The target was a DNA-binding domain-containing protein from Moabitevirus, possibly a single domain of it.

Target sequence: MNSFAGKLAIEGSFLADELELSVREQDHHFEEYRRHNADVNVLAKRQREIMHLHGIAECLDRGVLAEEIAYYLDAPVSEIEEKIEKIKSFK

Starting nanobody, numbered sequentially along the chain: QVQLQESGGGLVQPGGSLRLSCAASGFTFSENAMGWFRQAPGKEREFVAASASSDGSTNYADSVKGRFTISTDNAKNTVYLQMNSLNSGDTAVYYCAAALNVYTPGGWRIVPGYWGQGTQVTVSS

This is the structural model for those sequences.
């Protein structure tokens, strides 16, 4: 079956899992900012924080210890541990 | 399995040059930052140079700026460190690392996740 509708259904089902996860997170962030704040500076600051936490999360996924992360980021271990707990709360 | 293998170390006179190579297997350079660290006897391992594969940006320790150049060859999955104007302070075991580039408010930082076995560089005077 090579109909246009059949190809869309196959592509839709395969992409749906990835797009649904991305759309849900994007929609949530967009609605939150629309309701509370449209300040570009606030959005940019939040994006940088998320990028920072994502980098730490990738380090954790590779088995890098909190003490090592703190050393290479030139930050107190306690600060890194707080961020790790924050990452865990995101799920 | 990720493996990093350094080569090109050796004995060199002060003022001389060496080129280190680090061949990687088990992963693709395009998704990692590559870096060089070194450790002299009795000292802690220190950062030397790094190159981010995403945009080719480089960063150097102050002690090697202007003398060392990091480069990559993605087709060969290899990173190089060209070391010029060597002095006795450069004597160390040099380690290749595959690293994550982590954003901080003070700038991008390199956090190594995989290490090579090291290659000895000795600058004799």
């Amino acid at each position: 079956m090579n109909s246009f509708a059949g190809k869309l259904a196959i592509e839709g089902s395969f992409l749906a899992d990835e797009l649904e996860l991305s759309v849900r997170e994007q929609d949530h962030h967009f609605e939150e900012y629309r309701r509370h704040n449209a300040d570009v500076n606030v959005l940019a600051k939040r994006q940088r924080e998320i990028m920072h936490l994502h980098g730490i999360a990738e380090c954790l996924d590779r088995g890098v210890l909190a003490e090592e992360i703190a050393y290479y980021l030139d930050a107190p271990v306690s600060e890194i541990e707080e961020k790790i707990e924050k990452i865990k709360s995101f799920k | 399995q990720v493996q990093l293998q350094e080569s090109g170390g050796g004995l060199v006179q002060p003022g001389g040059s060496l080129r280190l190579s680090c061949a990687a297997s088990g992963f693709t350079f395009s998704e990692n930052a590559m870096g060089w660290f070194r450790q002299a006897p009795g000292k802690e391992r220190e950062f030397v140079a790094a190159s981010a594969s995403s945009d080719g940006s480089t960063n150097y320790a102050d002690s090697v700026k202007g003398r060392f150049t990091i480069s990559t060859d993605n087709a060969k999955n290899t990173v190089y460190l060209q070391m010029n104007s060597l002095n006795s302070g450069d004597t160390a075991v040099y380690y290749c690392a595959a690293a994550l580039n982590v954003y901080t408010p003070g700038g991008w930082r390199i956090v190594p996740g995989y290490w090579g076995q090291g290659t000895q560089v000795t600058v004799s005077s």

All structures, and all gains, losses and ties in binding, were computed rather than measured.

The predicted effect of A99L, L100I and V111T on binding was strongly negative, and the starting design remained the current lead. All three changes lay in CDR3. Ala99 had made no steady contact, Leu100 had packed against target Glu58, Cys59 and Arg62, and Val111 against target Cys59, Tyr72 and Leu73. The mutant could not be placed reliably on the target. A threonine hydroxyl may have suited that nonpolar patch poorly, but no change was isolated.

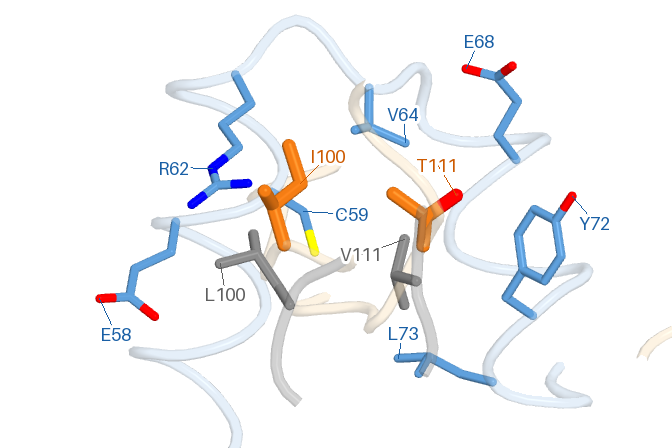
V111T and L100I laid onto the earlier pose near target Glu58, Cys59, Arg62, Tyr72 and Leu73, with old side chains gray, new ones orange and target residues blue. These views use one predicted model apiece and draw its polar contacts as dashes; the text goes by what most predictions agree on, which may be fewer bonds.

The mutant with D55S, L100V and Y114K was predicted to bind more tightly and became the current lead. Val100 kept the contacts of leucine and added target Gly55, suggesting that a compact aliphatic side chain fitted this helix face. Binder position 55, in CDR2, had no steady contact before or after. Lys114 gave up the tyrosine's packing on target Arg62, while binder Thr104 lost contact with target Leu73 and binder Arg109 lost its hydrogen bond to the target Tyr72 backbone. The gain could not be assigned to one change.

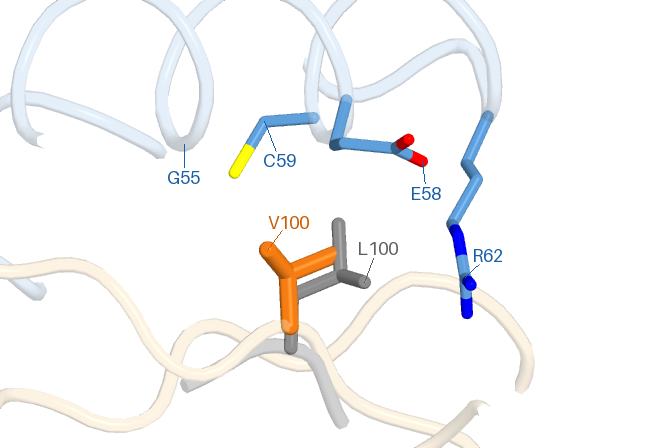
L100V beside target Gly55, Glu58, Cys59 and Arg62.

Where N32Q, V100S and R109W were made, predicted affinity fell sharply. Asn32 in CDR1 had hydrogen-bonded to target Arg62, Val100 had covered the neighboring helix surface, and Arg109 had rested on target Leu73. No dependable complex emerged. A longer amide, a polar serine in a packing position or a bulky indole could each have been responsible.

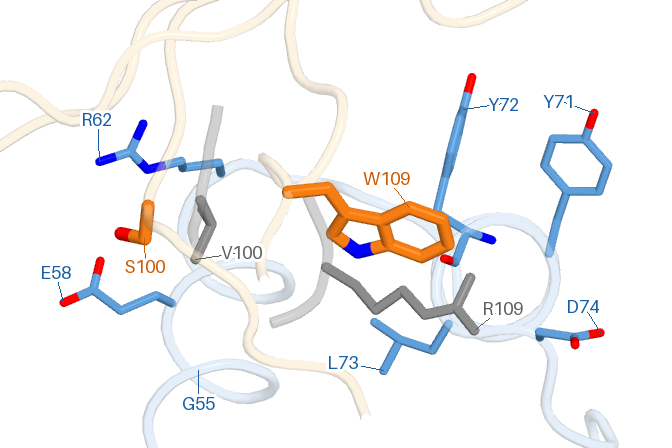
R109W and V100S laid onto the earlier pose near target Gly55, Glu58, Arg62, Tyr72 and Leu73.

The computed effect of V102M with R109Y was strongly negative. Binder Val102 had sat against target Gly55 and Leu73, with binder Arg109 also on Leu73, and the mutant had no well-defined binding mode. Because glycine lets a partner approach the helix closely, methionine may have been too long there, although the tyrosine could also have contributed.

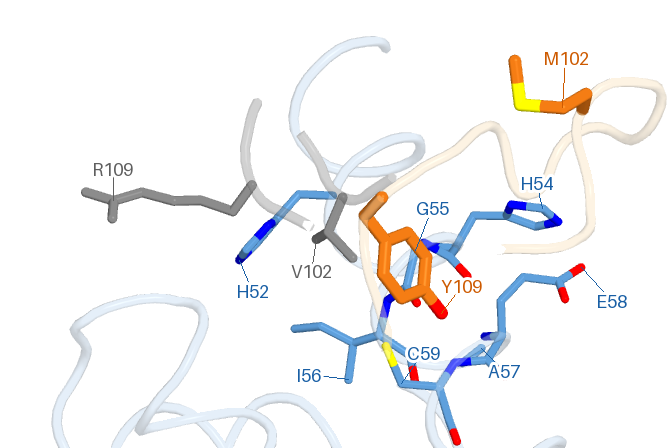
V102M and R109Y laid onto the earlier pose near target His52, Gly55, Ile56 and Cys59.

The P112V mutant was predicted to bind far more loosely than the current lead. Pro112 in CDR3 had packed against target Tyr72, and with valine the model no longer settled on a complex. Nonpolar character alone was apparently insufficient. Proline both stacks well on aromatic rings and restricts the backbone, and either property may have mattered.

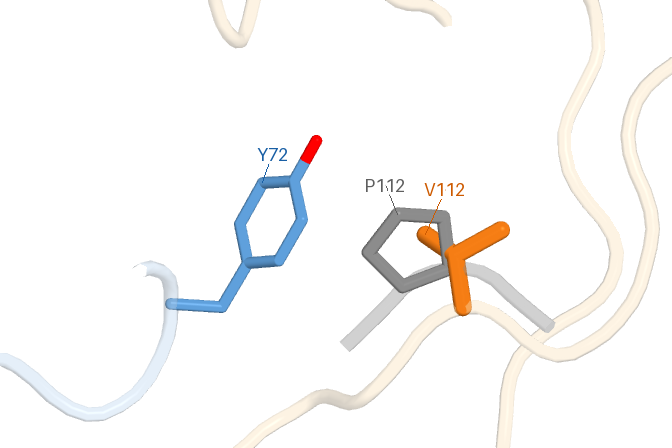
P112V laid onto the earlier pose beside target Tyr72.

With P112E, modelled affinity also dropped steeply. Glutamate replaced the ring that had met target Tyr72 with a flexible, charged side chain, and no reliable placement was found. As both a nonpolar and an acidic replacement had fared badly, the loss of proline itself was the simplest explanation.

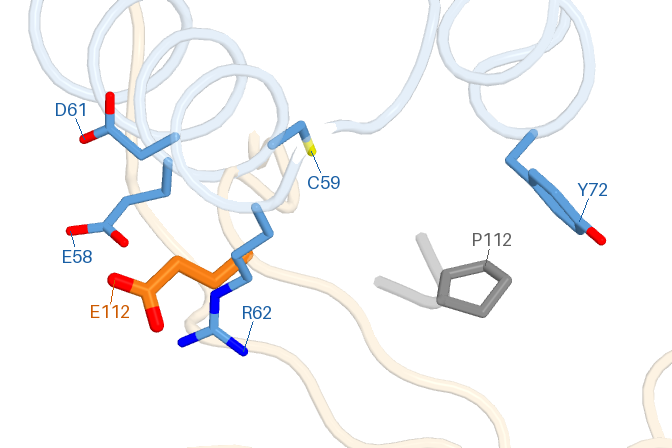
P112E laid onto the earlier pose near target Glu58, Asp61, Arg62 and Tyr72.

The predicted effect of Y103F with P112R was strongly negative. Tyr103 in CDR3 had packed on target Arg48 and Met51 and formed a backbone hydrogen bond to target His52. The mutant's position on the target was uncertain. Phenylalanine retained the aromatic ring, so removing Pro112 from target Tyr72 was the likelier cause, given the two preceding mutants.

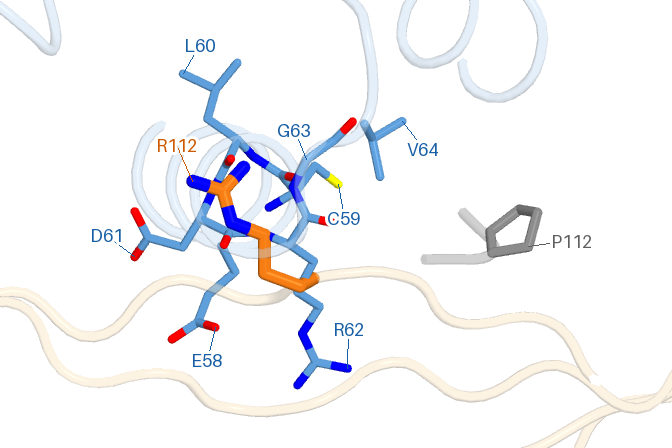
P112R laid onto the earlier pose near target Glu58, Cys59, Asp61 and Arg62.

The A52V mutant was predicted to be a tighter binder and became the current lead. Neither alanine nor valine at this CDR2 position touched the target steadily, so its contacts did not explain the gain. The larger side chain may have supported the nanobody's loops from within.

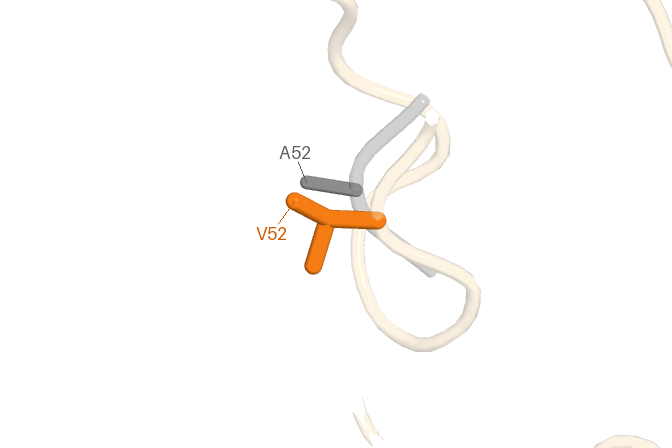
A52V, with no target residue near enough to be drawn.

Where R109F was made, predicted affinity declined. Like arginine, phenylalanine at this CDR3 position packed on target Leu73, so the contacts gave no clear reason. A more hydrophobic group was not enough, and arginine's combination of a long, flexible stem and a charged tip may have better suited this site near target Asp74.

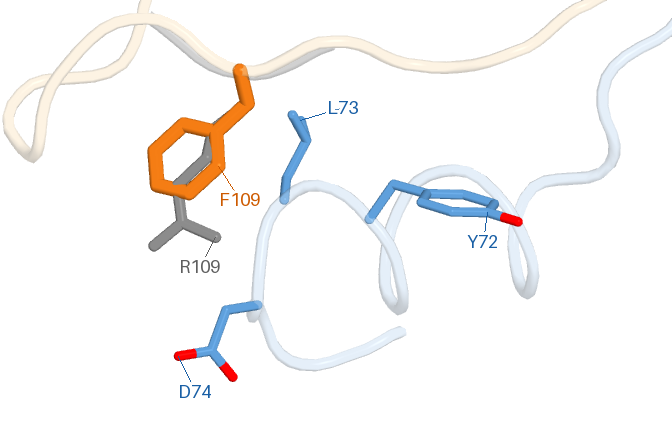
R109F beside target Tyr72, Leu73 and Asp74.

The computed effect of A99D, R109V and V111L was strongly negative. Binder Ala99 had only grazed target Arg62, Arg109 had lain on target Leu73, and Val111 had fitted against target Cys59, Tyr72 and Leu73. No credible complex was obtained. Leucine may have crowded the valine site, but the added charge and the loss of arginine were equally possible causes.

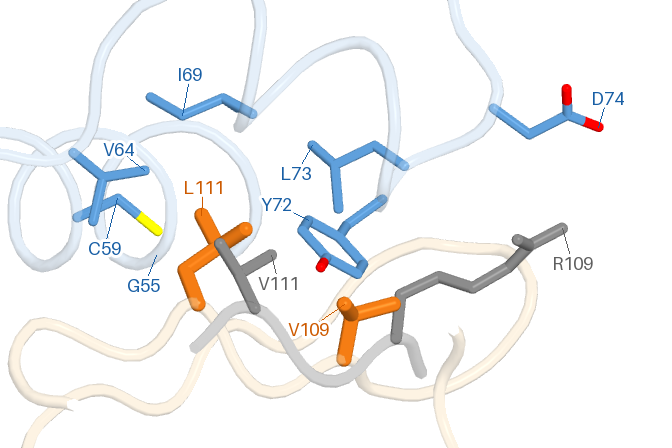
V111L and R109V laid onto the earlier pose near target Cys59, Ile69, Tyr72 and Leu73.

The mutant with T104L and R109K was predicted to bind far more loosely than the current lead, in which Thr104 of CDR3 touched target His52 and Leu73. It could not be positioned with confidence. Lysine preserved the charge of Arg109, so either charge alone was insufficient or leucine was a poor substitute for the small, polar threonine.

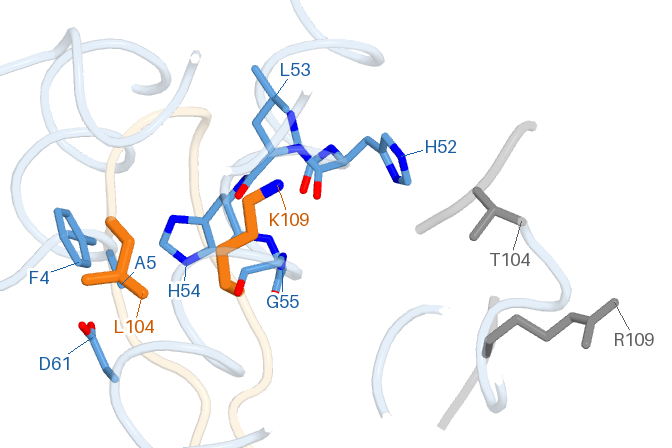
T104L and R109K laid onto the earlier pose near target Met51, His52, Gly55 and Ile56.

With E31D, predicted affinity was essentially preserved, and the change was not carried forward. Glu31 in CDR1 had made no steady contact, and aspartate only brushed target Arg62. Shortening an acidic side chain at the rim of the interface apparently mattered little.

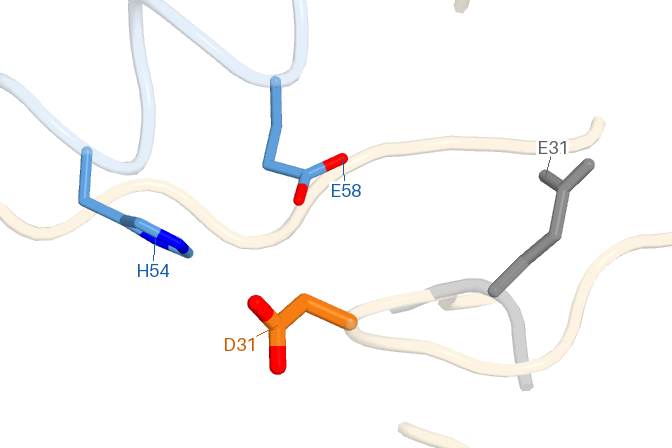
E31D near target His54 and Glu58, with the earlier binder laid onto the new pose.

The predicted effect of E31Q, A99P and Y103L was strongly negative. Binder Gln31 made a slight contact with target Arg62, and Pro99 grazed it as alanine had. Leu103 kept the tyrosine's packing on target Arg48 and Met51 and its backbone hydrogen bond to target His52, but the nanobody shifted on the target. These contacts did not account for the loss; proline may have altered the base of CDR3, or leucine may have replaced the ring imperfectly.

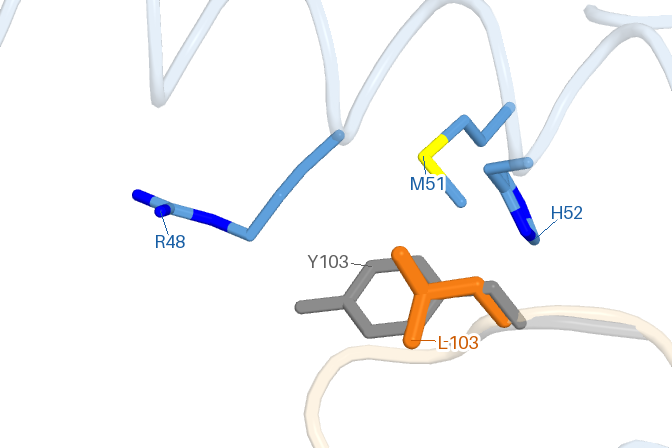
Y103L beside target Arg48, Met51 and His52.

The Y103F mutant was predicted to be on par with the current lead and was not adopted. Phe103 still packed on target Arg48 and Met51, and its backbone still hydrogen-bonded to target His52. The tyrosine hydroxyl therefore seemed dispensable, which supported P112R as the damaging change in the earlier pair.

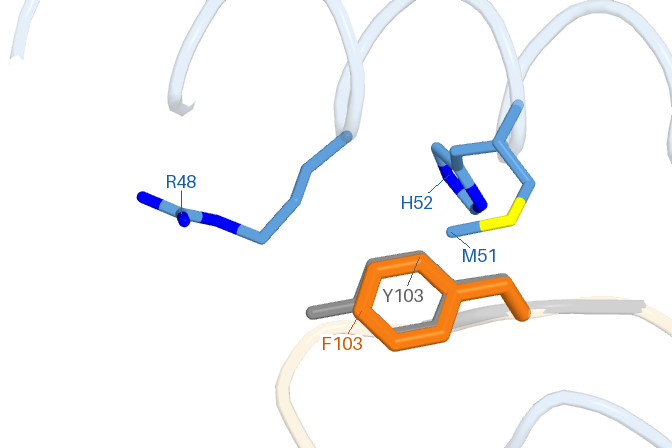
Y103F beside target Arg48, Met51 and His52.

Where A99L and Y103M were made, computed affinity fell sharply. The small Ala99 beside target Arg62 was enlarged, and the ring against target Arg48 and Met51 became a flexible chain. No reliable binding mode remained. Every mutant that replaced Ala99 or removed this ring had fared poorly, but each carried other changes too.

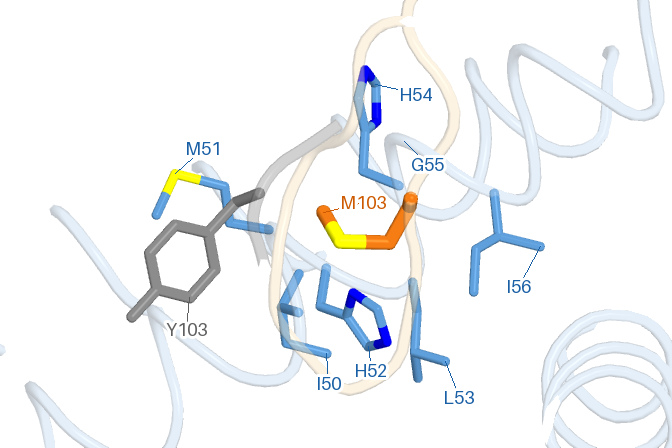
Y103M laid onto the earlier pose near target Met51, His52, His54 and Gly55.

The predicted effect of V100I with G113D was positive, and this mutant became the current lead. Gly113 in CDR3 had made only glancing contact with target Val64, whereas Asp113 packed against target Arg62 and formed a salt bridge with it. Ile100 kept target Glu58, Cys59 and Arg62 but lost Gly55. The new charge pair was a plausible source of the gain, although neither change was tested alone. The result also suggested that isoleucine had not by itself caused the first mutant's loss.

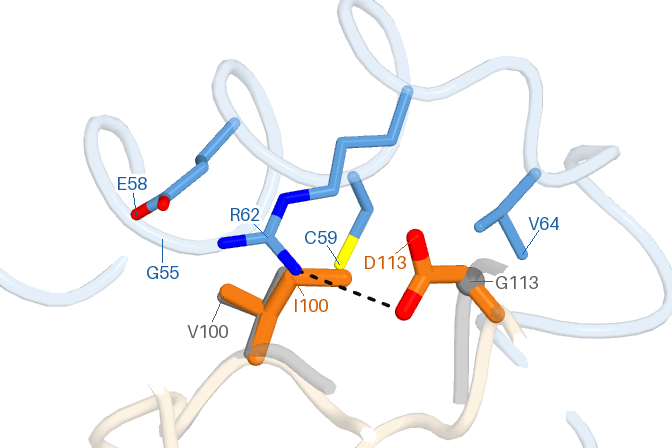
V100I and G113D beside target Gly55, Glu58, Cys59, Arg62 and Val64.

The mutant with T104S and R109M was predicted to bind far more loosely than the current lead. Binder Thr104 and Arg109 had both packed on target Leu73, and without them no convincing complex was modelled. Serine removed a methyl group and methionine removed the guanidinium group, either of which may have weakened this part of the interface.

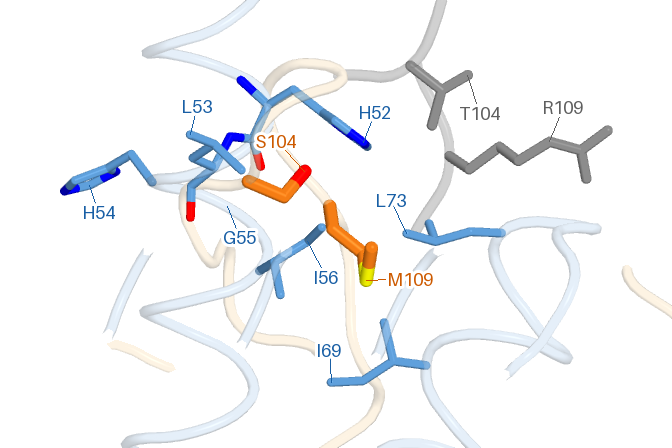
R109M and T104S laid onto the earlier pose near target His52, Gly55, Ile56 and Leu73.

The best design overall carried A52V, D55S, L100I, G113D and Y114K. It was predicted to bind far better than the starting nanobody, with a confidently modelled interface.

Final sequence: QVQLQESGGGLVQPGGSLRLSCAASGFTFSENAMGWFRQAPGKEREFVAASVSSSGSTNYADSVKGRFTISTDNAKNTVYLQMNSLNSGDTAVYYCAAAINVYTPGGWRIVPDKWGQGTQVTVSS

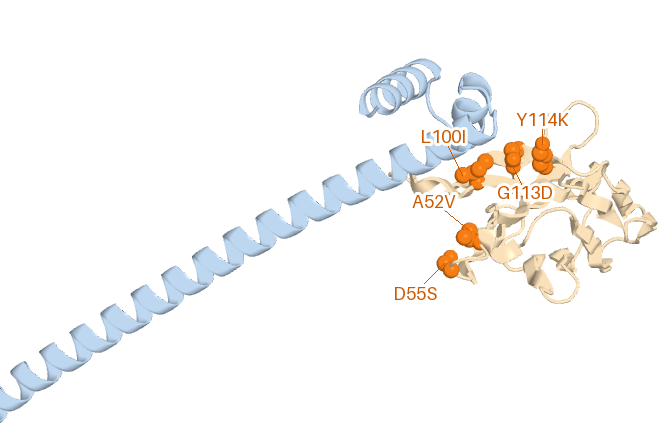
The final complex, with the target pale blue, the binder pale orange and side chains that differ from the start shown as orange spheres.

The predictions favored a binder that covered the target's helical surface from Arg48 to Arg62, together with Tyr72 and Leu73, mainly through CDR3. They favored a branched aliphatic residue at binder position 100 against target Glu58, Cys59 and Arg62, and an aromatic ring, tyrosine or phenylalanine, at 103 against target Arg48 and Met51. Binder Val102, Thr104, Arg109 and Val111 gathered around target Leu73, and Trp108 covered target Met51. Target Arg62 was met by polar partners, a hydrogen bond from Asn32 and a salt bridge from Asp113. Target Tyr72 was packed by binder Val111, Pro112 and framework Phe37 and Trp115, while framework Glu44 and the Arg45 backbone hydrogen-bonded to target Tyr71. Away from the interface, valine was preferred to alanine at binder position 52.

The predictions most clearly disfavored replacing binder Pro112, and no substitute for Arg109 appeared in a mutant that matched the current lead. They also argued for keeping Ala99, Val102, Thr104 and Val111 and for avoiding a polar residue at 100, although that evidence came only from mutants with several changes.